# Designing a nanobody against a HicA family toxin

The target was a type II toxin-antitoxin system HicA family toxin from Hyphomicrobiales: MRYREVQEQLRLVGILMSKRGGSHRVNHFGGGPETAYVTSDLDEALRAGLSMARPKHLPKNWCMLR

The starting nanobody, numbered sequentially along its chain: QVQLVESGGALVQPGGSLRLSCAASGFTDDIELVRWYRQAPGKEREWVAGMIIFNGKTSYEDSVKGRFTISRDDARNTVYLQMNSLKPEDTAVYYCNVVSDRTYWGQGTQVTVSS

This is the structural model for those sequences.
Amino acid sequence: MRYREVQEQLRLVGILMSKRGGSHRVNHFGGGPETAYVTSDLDEALRAGLSMARPKHLPKNWCMLR
Amino acid sequence: QVQLVESGGALVQPGGSLRLSCAASGFTDDIELVRWYRQAPGKEREWVAGMIIFNGKTSYEDSVKGRFTISRDDARNTVYLQMNSLKPEDTAVYYCNVVSDRTYWGQGTQVTVSS
Repeated sequence: MRYREVQEQLRLVGILMSKRGGSHRVNHFGGGPETAYVTSDLDEALRAGLSMARPKHLPKNWCMLR
Repeated sequence: QVQLVESGGALVQPGGSLRLSCAASGFTDDIELVRWYRQAPGKEREWVAGMIIFNGKTSYEDSVKGRFTISRDDARNTVYLQMNSLKPEDTAVYYCNVVSDRTYWGQGTQVTVSS
């Protein structure tokens, strides 16, 4: 999984990802350190960013039936 | 158990169209992102298209923009890749990829574009 592909995908949901040494920092656009998530794992950065972006009141997704 | 089943791969002539399907089942966590990847013989697997599930936003690799469209059918838990104006360089195994609690891969479906 390429870094730029994840970065683009996160931008679609208002999440910025940047490098912090050997790690990835994800946060809302304009967010401060208190809402940042940092990880060395690109897959974890993607999942955390998507979770951070998901509105809490959305209906369950189409596969969460079991 | 989680299952991703791709189907719809075929042999088509250049300029033709094809629709791939990815049927998803067995997920207990929300699906956040669905992607299509492809891999031609002797090449690295490359990203083709993606859809954010909760807002429906899509993105595409430059070489397929305007020709490929990702869509979904929530009633069937299925994601599609509509491929139009197919070219020989689109020949590859196409994989469905789902991001949920972790990343899941399908087994792939072969698309061959040849005269």

All structures and binding outcomes here are computer predictions, not measurements.

## CDR1 and CDR2 against the target's helices

The first variant combined I52G and S100A, and predicted affinity fell. In the starting design, CDR2's I52 rested against the target's L12 and V13, while CDR3's S100 only grazed its R47. The variant had no reliable pose, but glycine probably left those two hydrophobic residues uncovered.

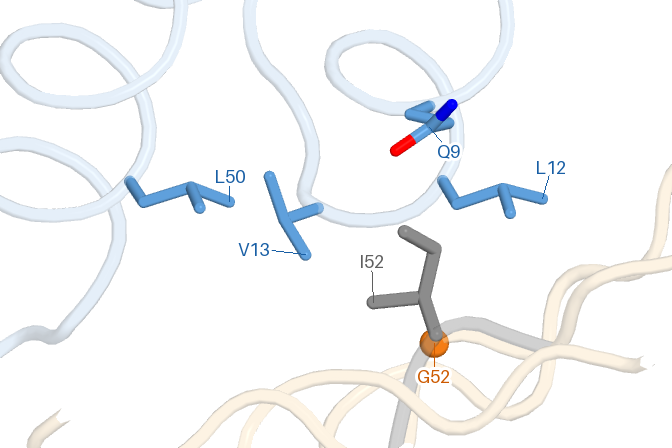
I52G near the target's Q9, L12, V13 and L50, with the old side chain gray, the new one orange and target residues blue. In every panel, a dashed line is a polar contact in that particular model; the description keeps to bonds found in a majority of the models.

With L33F and F54D, predicted affinity dropped steeply. CDR1's L33 had touched the target's Q9, L46 and L50, and CDR2's F54 had nestled among its V13, A53, R54, P55 and L58. No dependable pose emerged, though a charged aspartate seems a poor substitute for a ring in such oily surroundings.

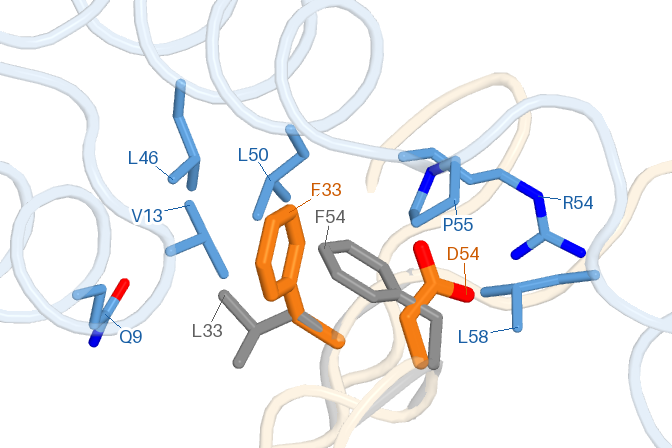
L33F and F54D, laid onto the earlier pose, near the target's Q9, V13, L46, L50 and R54.

L33I with R102Y was expected to hurt badly. Isoleucine moved the branch point of a side chain facing the target's L46 and L50, and tyrosine replaced a CDR3 charge that scarcely reached its R47. The binding mode became uncertain, and the old contacts do not explain so large a loss.

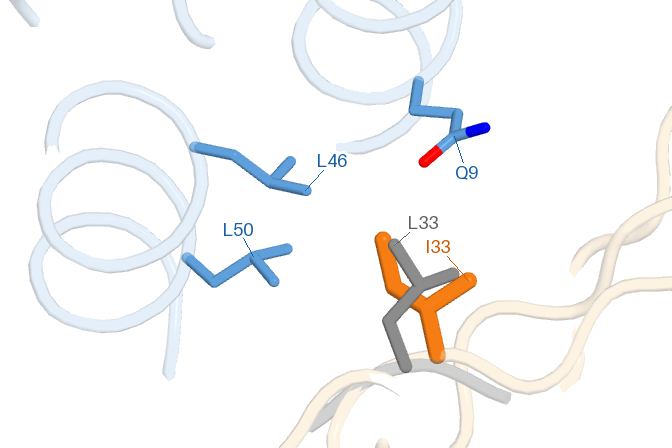
L33I beside the target's Q9, L46 and L50.

Next came D30G, L33I and D101A, which lowered predicted affinity. CDR1's D30 had formed a salt bridge with the target's R54 and touched its N61, while D101 lay at the fringe of its R47. Removing two acids near arginines may have cost attraction, but there was no trustworthy pose to check.

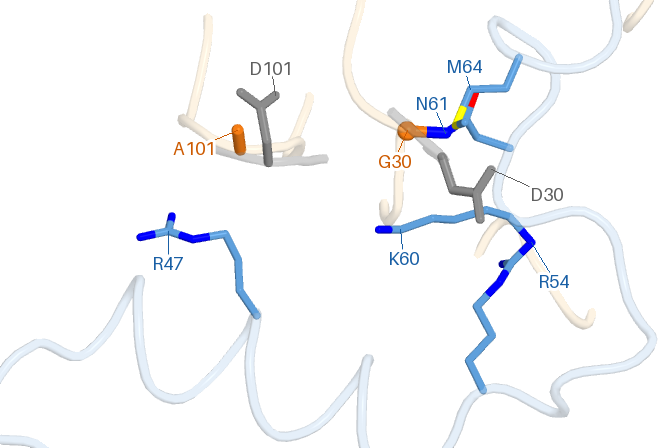
D30G and D101A with the target's R47, R54, K60, N61 and M64.

## CDR1 and CDR3 along the target's basic residues

D30P, I53M and V99I left predicted affinity about level. Proline lost the salt bridge but lay against the target's R54 and K60, and methionine kept I53's contact with its W62. In CDR3, the larger I99 reached beyond the target's R47 to L46 and L50, and the binder's D74 gained a hydrogen bond to the target's W62. Gains and losses may have cancelled, and the starting design stayed.

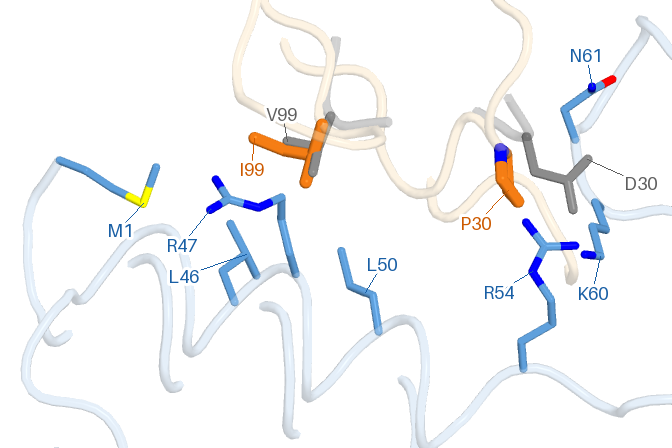
D30P and V99I near the target's L46, R47, L50, R54 and K60.

The trio F27M, I31M and T103K was expected to hurt. All three original residues were peripheral: F27 and I31 near the target's W62 to M64 stretch, T103 near its D43 and R47. With the pose unresolved, the cause remained unclear.

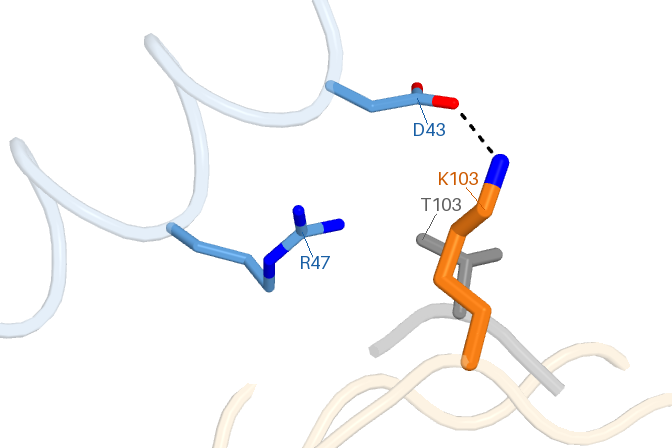
T103K beside the target's D43 and R47.

When E32L was paired with V99I, predicted affinity rose sharply. CDR1's E32 had touched the target's L50 and formed a salt bridge with its R54. Leucine gave up that bridge and settled against L50 and S51, while I99 covered the target's L46 and R47. The binder's R35 traded its hydrogen bond to the target's Q9 for a salt bridge with D43 and contact with M1, whose backbone gained a hydrogen bond from the binder's Y37.

This helical face seemed to favor hydrophobic cover. V99I had already appeared in a neutral variant, which points toward E32L without isolating it. Both mutations went into the best design so far.

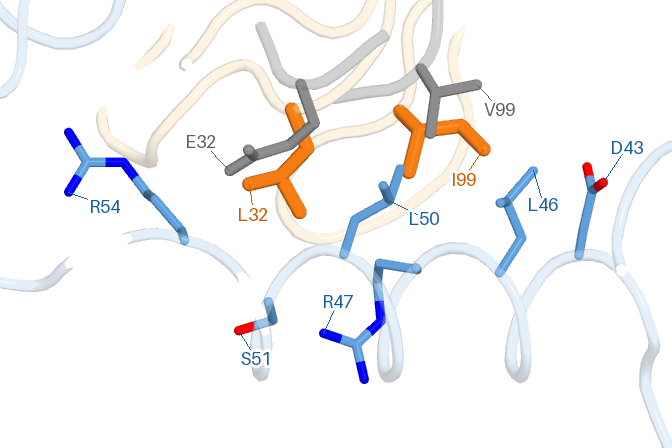
E32L and V99I against the target's D43, L46, R47, L50, S51 and R54.

Adding D29E and I31M made little difference to predicted affinity. The binder's D29 had only skimmed the target's C63, whereas the longer glutamate formed a salt bridge with its K60. M31 touched the target's W62 as I31 had, and the binder's T103 lost a hydrogen bond to the target's D43. An exposed salt bridge often gains little over contact with water, and neither mutation was kept.

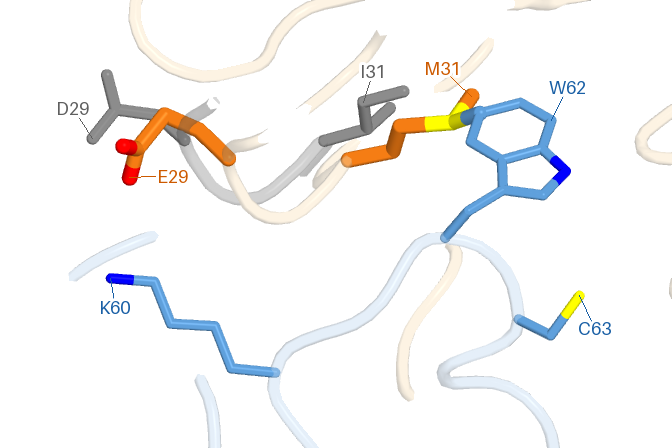
I31M and D29E near the target's K60, W62 and C63.

## Around the target's L50

T28A, I52L and D101E together sent predicted affinity far down. The binder's T28 and D101 had been marginal, but I52 now sat against the target's L50. Leucine's different branching may have fitted poorly there, a tentative reading given three mutations and no reliable pose.

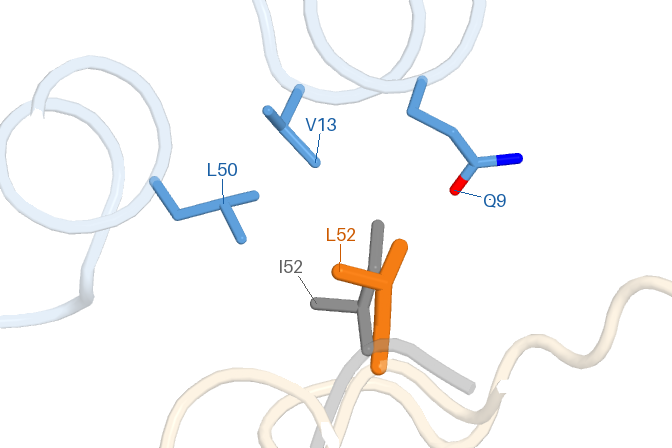
I52L with the target's Q9, V13 and L50.

The pairing of L33I and S100L was expected to help. I33 kept leucine's contacts with the target's L46 and L50, and L100, like serine, hardly reached its R47. The binder's L32 gained a contact with that arginine, but little else explains the improvement. This became the best design so far, suggesting that L33I's earlier setbacks depended on its companions or the surrounding sequence.

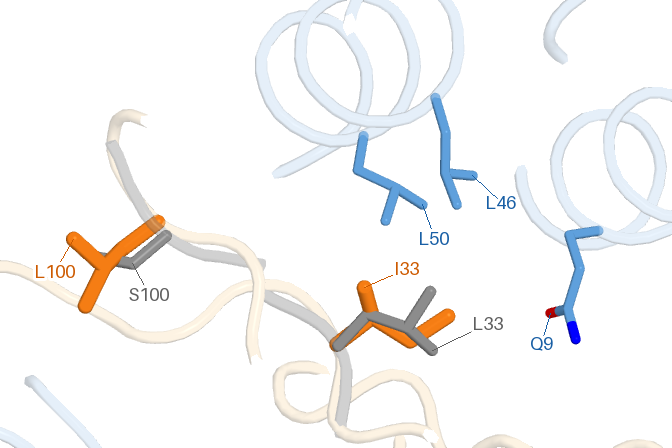
L33I and S100L, with the target's Q9, L46 and L50.

Predicted affinity fell with L32I and D101E. The binder's L32 had spanned the target's R47, L50 and S51, but isoleucine held only L50, and E101 stayed peripheral. The binder's D30 and F54 also lost some packing, although its R72 reached the target's W62. Branching closer to the backbone probably covered this helix less well.

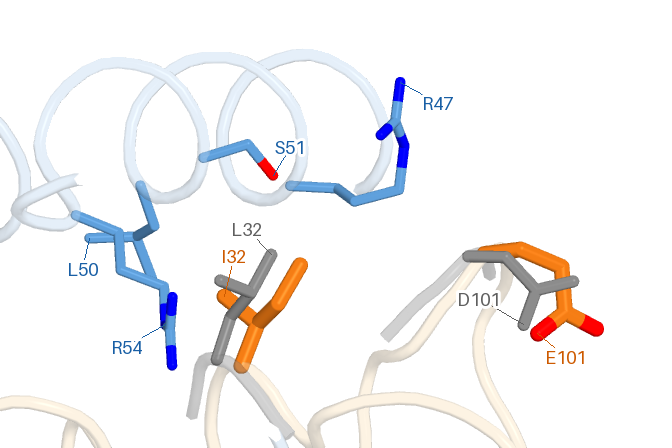
L32I and D101E near the target's R47, L50, S51 and R54.

## The target's C-terminal loop

D30P with F54G was expected to hurt severely. It removed both the binder's salt bridge to the target's R54 and the ring wedged among the target's V13, L50, A53, R54, P55 and L58. No credible pose remained. Since D30P had been tolerated in another combination, the missing ring was the likelier cause.

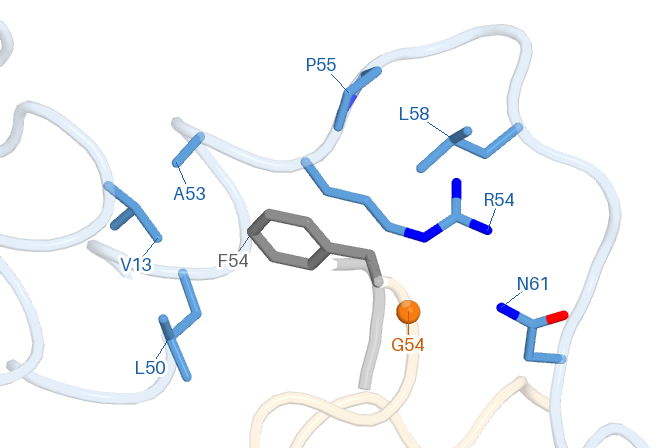
F54G, laid onto the earlier pose, among the target's V13, L50, A53, R54, P55 and L58.

For D29Y and K57L, predicted affinity plunged. The binder's D29 had only brushed the target's C63, and its K57 the target's L12. Both charges gave way to more hydrophobic side chains and the pose became uncertain, but such light contacts do not explain the drop.

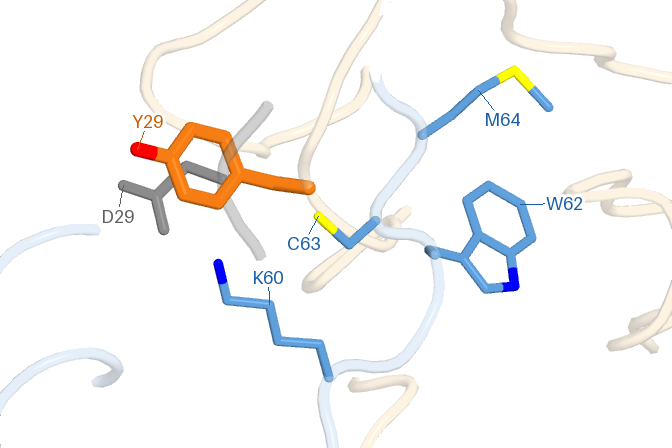
D29Y, laid onto the earlier pose, near the target's K60, W62, C63 and M64.

## From the target's N-terminus to R54

I33Y, I53M and L100S raised predicted affinity. Tyrosine kept isoleucine's contacts with the target's L46 and L50, extended to M1 and Q9, and made a hydrogen bond with Q9. A ring with a polar tip plausibly suits this mixed surface, while M53 and S100 remained marginal.

Elsewhere, the binder's D30 shifted its packing from the target's R54 to N61 and gained a hydrogen bond to the W62 backbone, and the binder's N77 reached the target's L65. L32 lost the target's R47, and T103 its bond to the target's D43. All three mutations entered the best design so far, with position 100 back at serine.

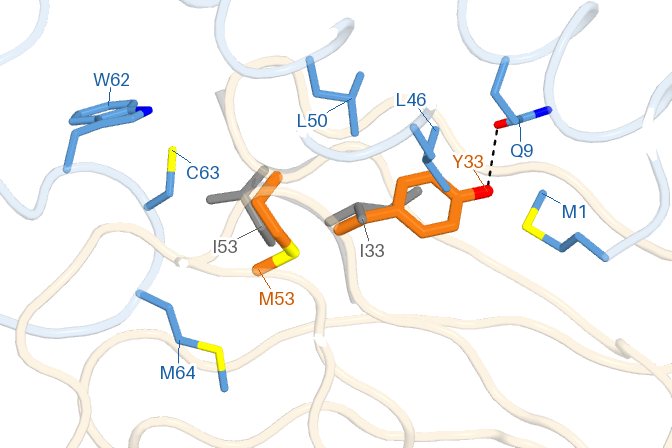
I33Y and I53M with the target's M1, Q9, L46, L50 and W62.

R35K and F54V brought a large fall in predicted affinity. Lysine preserved arginine's contact with the target's M1 and salt bridge with its D43. Valine, however, only grazed the target's V13 and L58, abandoning the ring's broad contacts, and the binder's D30 lost its hydrogen bonds to the target's backbone. Despite new contacts with the target's W62 and R54, valine was probably too small.

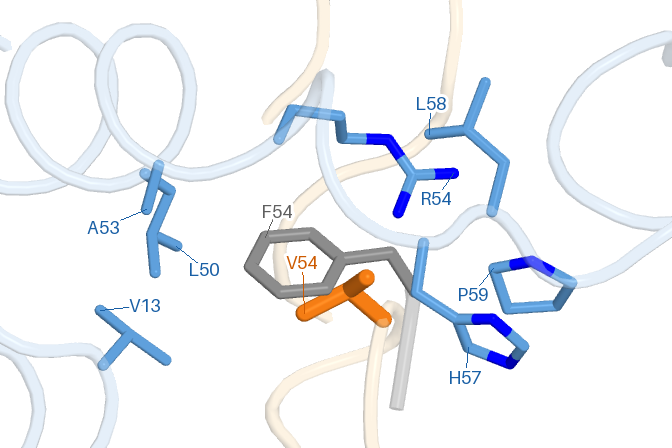
F54V near the target's V13, L50, A53, R54 and L58.

The combination of L32D, Y33L and M53I was expected to hurt greatly. D32 formed a salt bridge with the target's R54 but lost S51, L33 lost the target's M1 and the Q9 hydrogen bond, and I53 touched its W62. The pose shifted: the binder's R35 swung from the target's D43 back to Q9, and Y37 lost its bond to the target's M1. Much of the starting arrangement returned, again suggesting that position 32 is better hydrophobic than acidic.

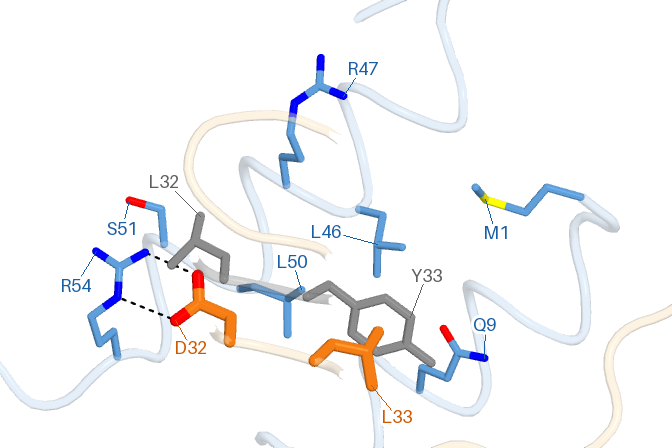
Y33L and L32D with the target's M1, Q9, L46, L50, S51 and R54.

## What this target wants

The best design overall carried E32L, L33Y, I53M and V99I, with predicted affinity far above the start: QVQLVESGGALVQPGGSLRLSCAASGFTDDILYVRWYRQAPGKEREWVAGMIMFNGKTSYEDSVKGRFTISRDDARNTVYLQMNSLKPEDTAVYYCNVISDRTYWGQGTQVTVSS

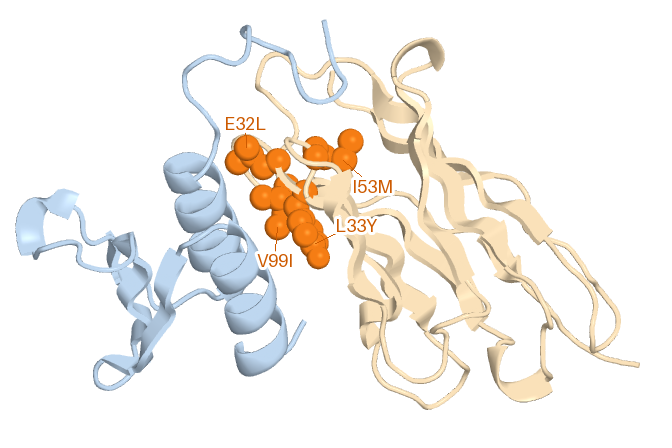
The final complex, target pale blue and binder pale orange, with side chains that differ from the start as orange spheres.

The predictions favor hydrophobic cover over the target's helices, centered on its L50. On the binder, that means leucine at 32, isoleucine at 52 and 99, and a large ring at 54, reaching from the target's V13 to P55. Tyrosine at 33 adds to this cover while hydrogen bonding to the target's Q9.

Polar contacts frame that core in the modelled complex. The binder's D30 pairs with the target's R54, R35 with its D43, and Y37 with the backbone of its M1.

The predictions argue against small or charged residues at binder position 54, an acid at 32, and swapping leucine and isoleucine at 32 or 52. Peripheral positions were not reliably safe to change either. Because every variant combined mutations, each of these preferences remains an inference.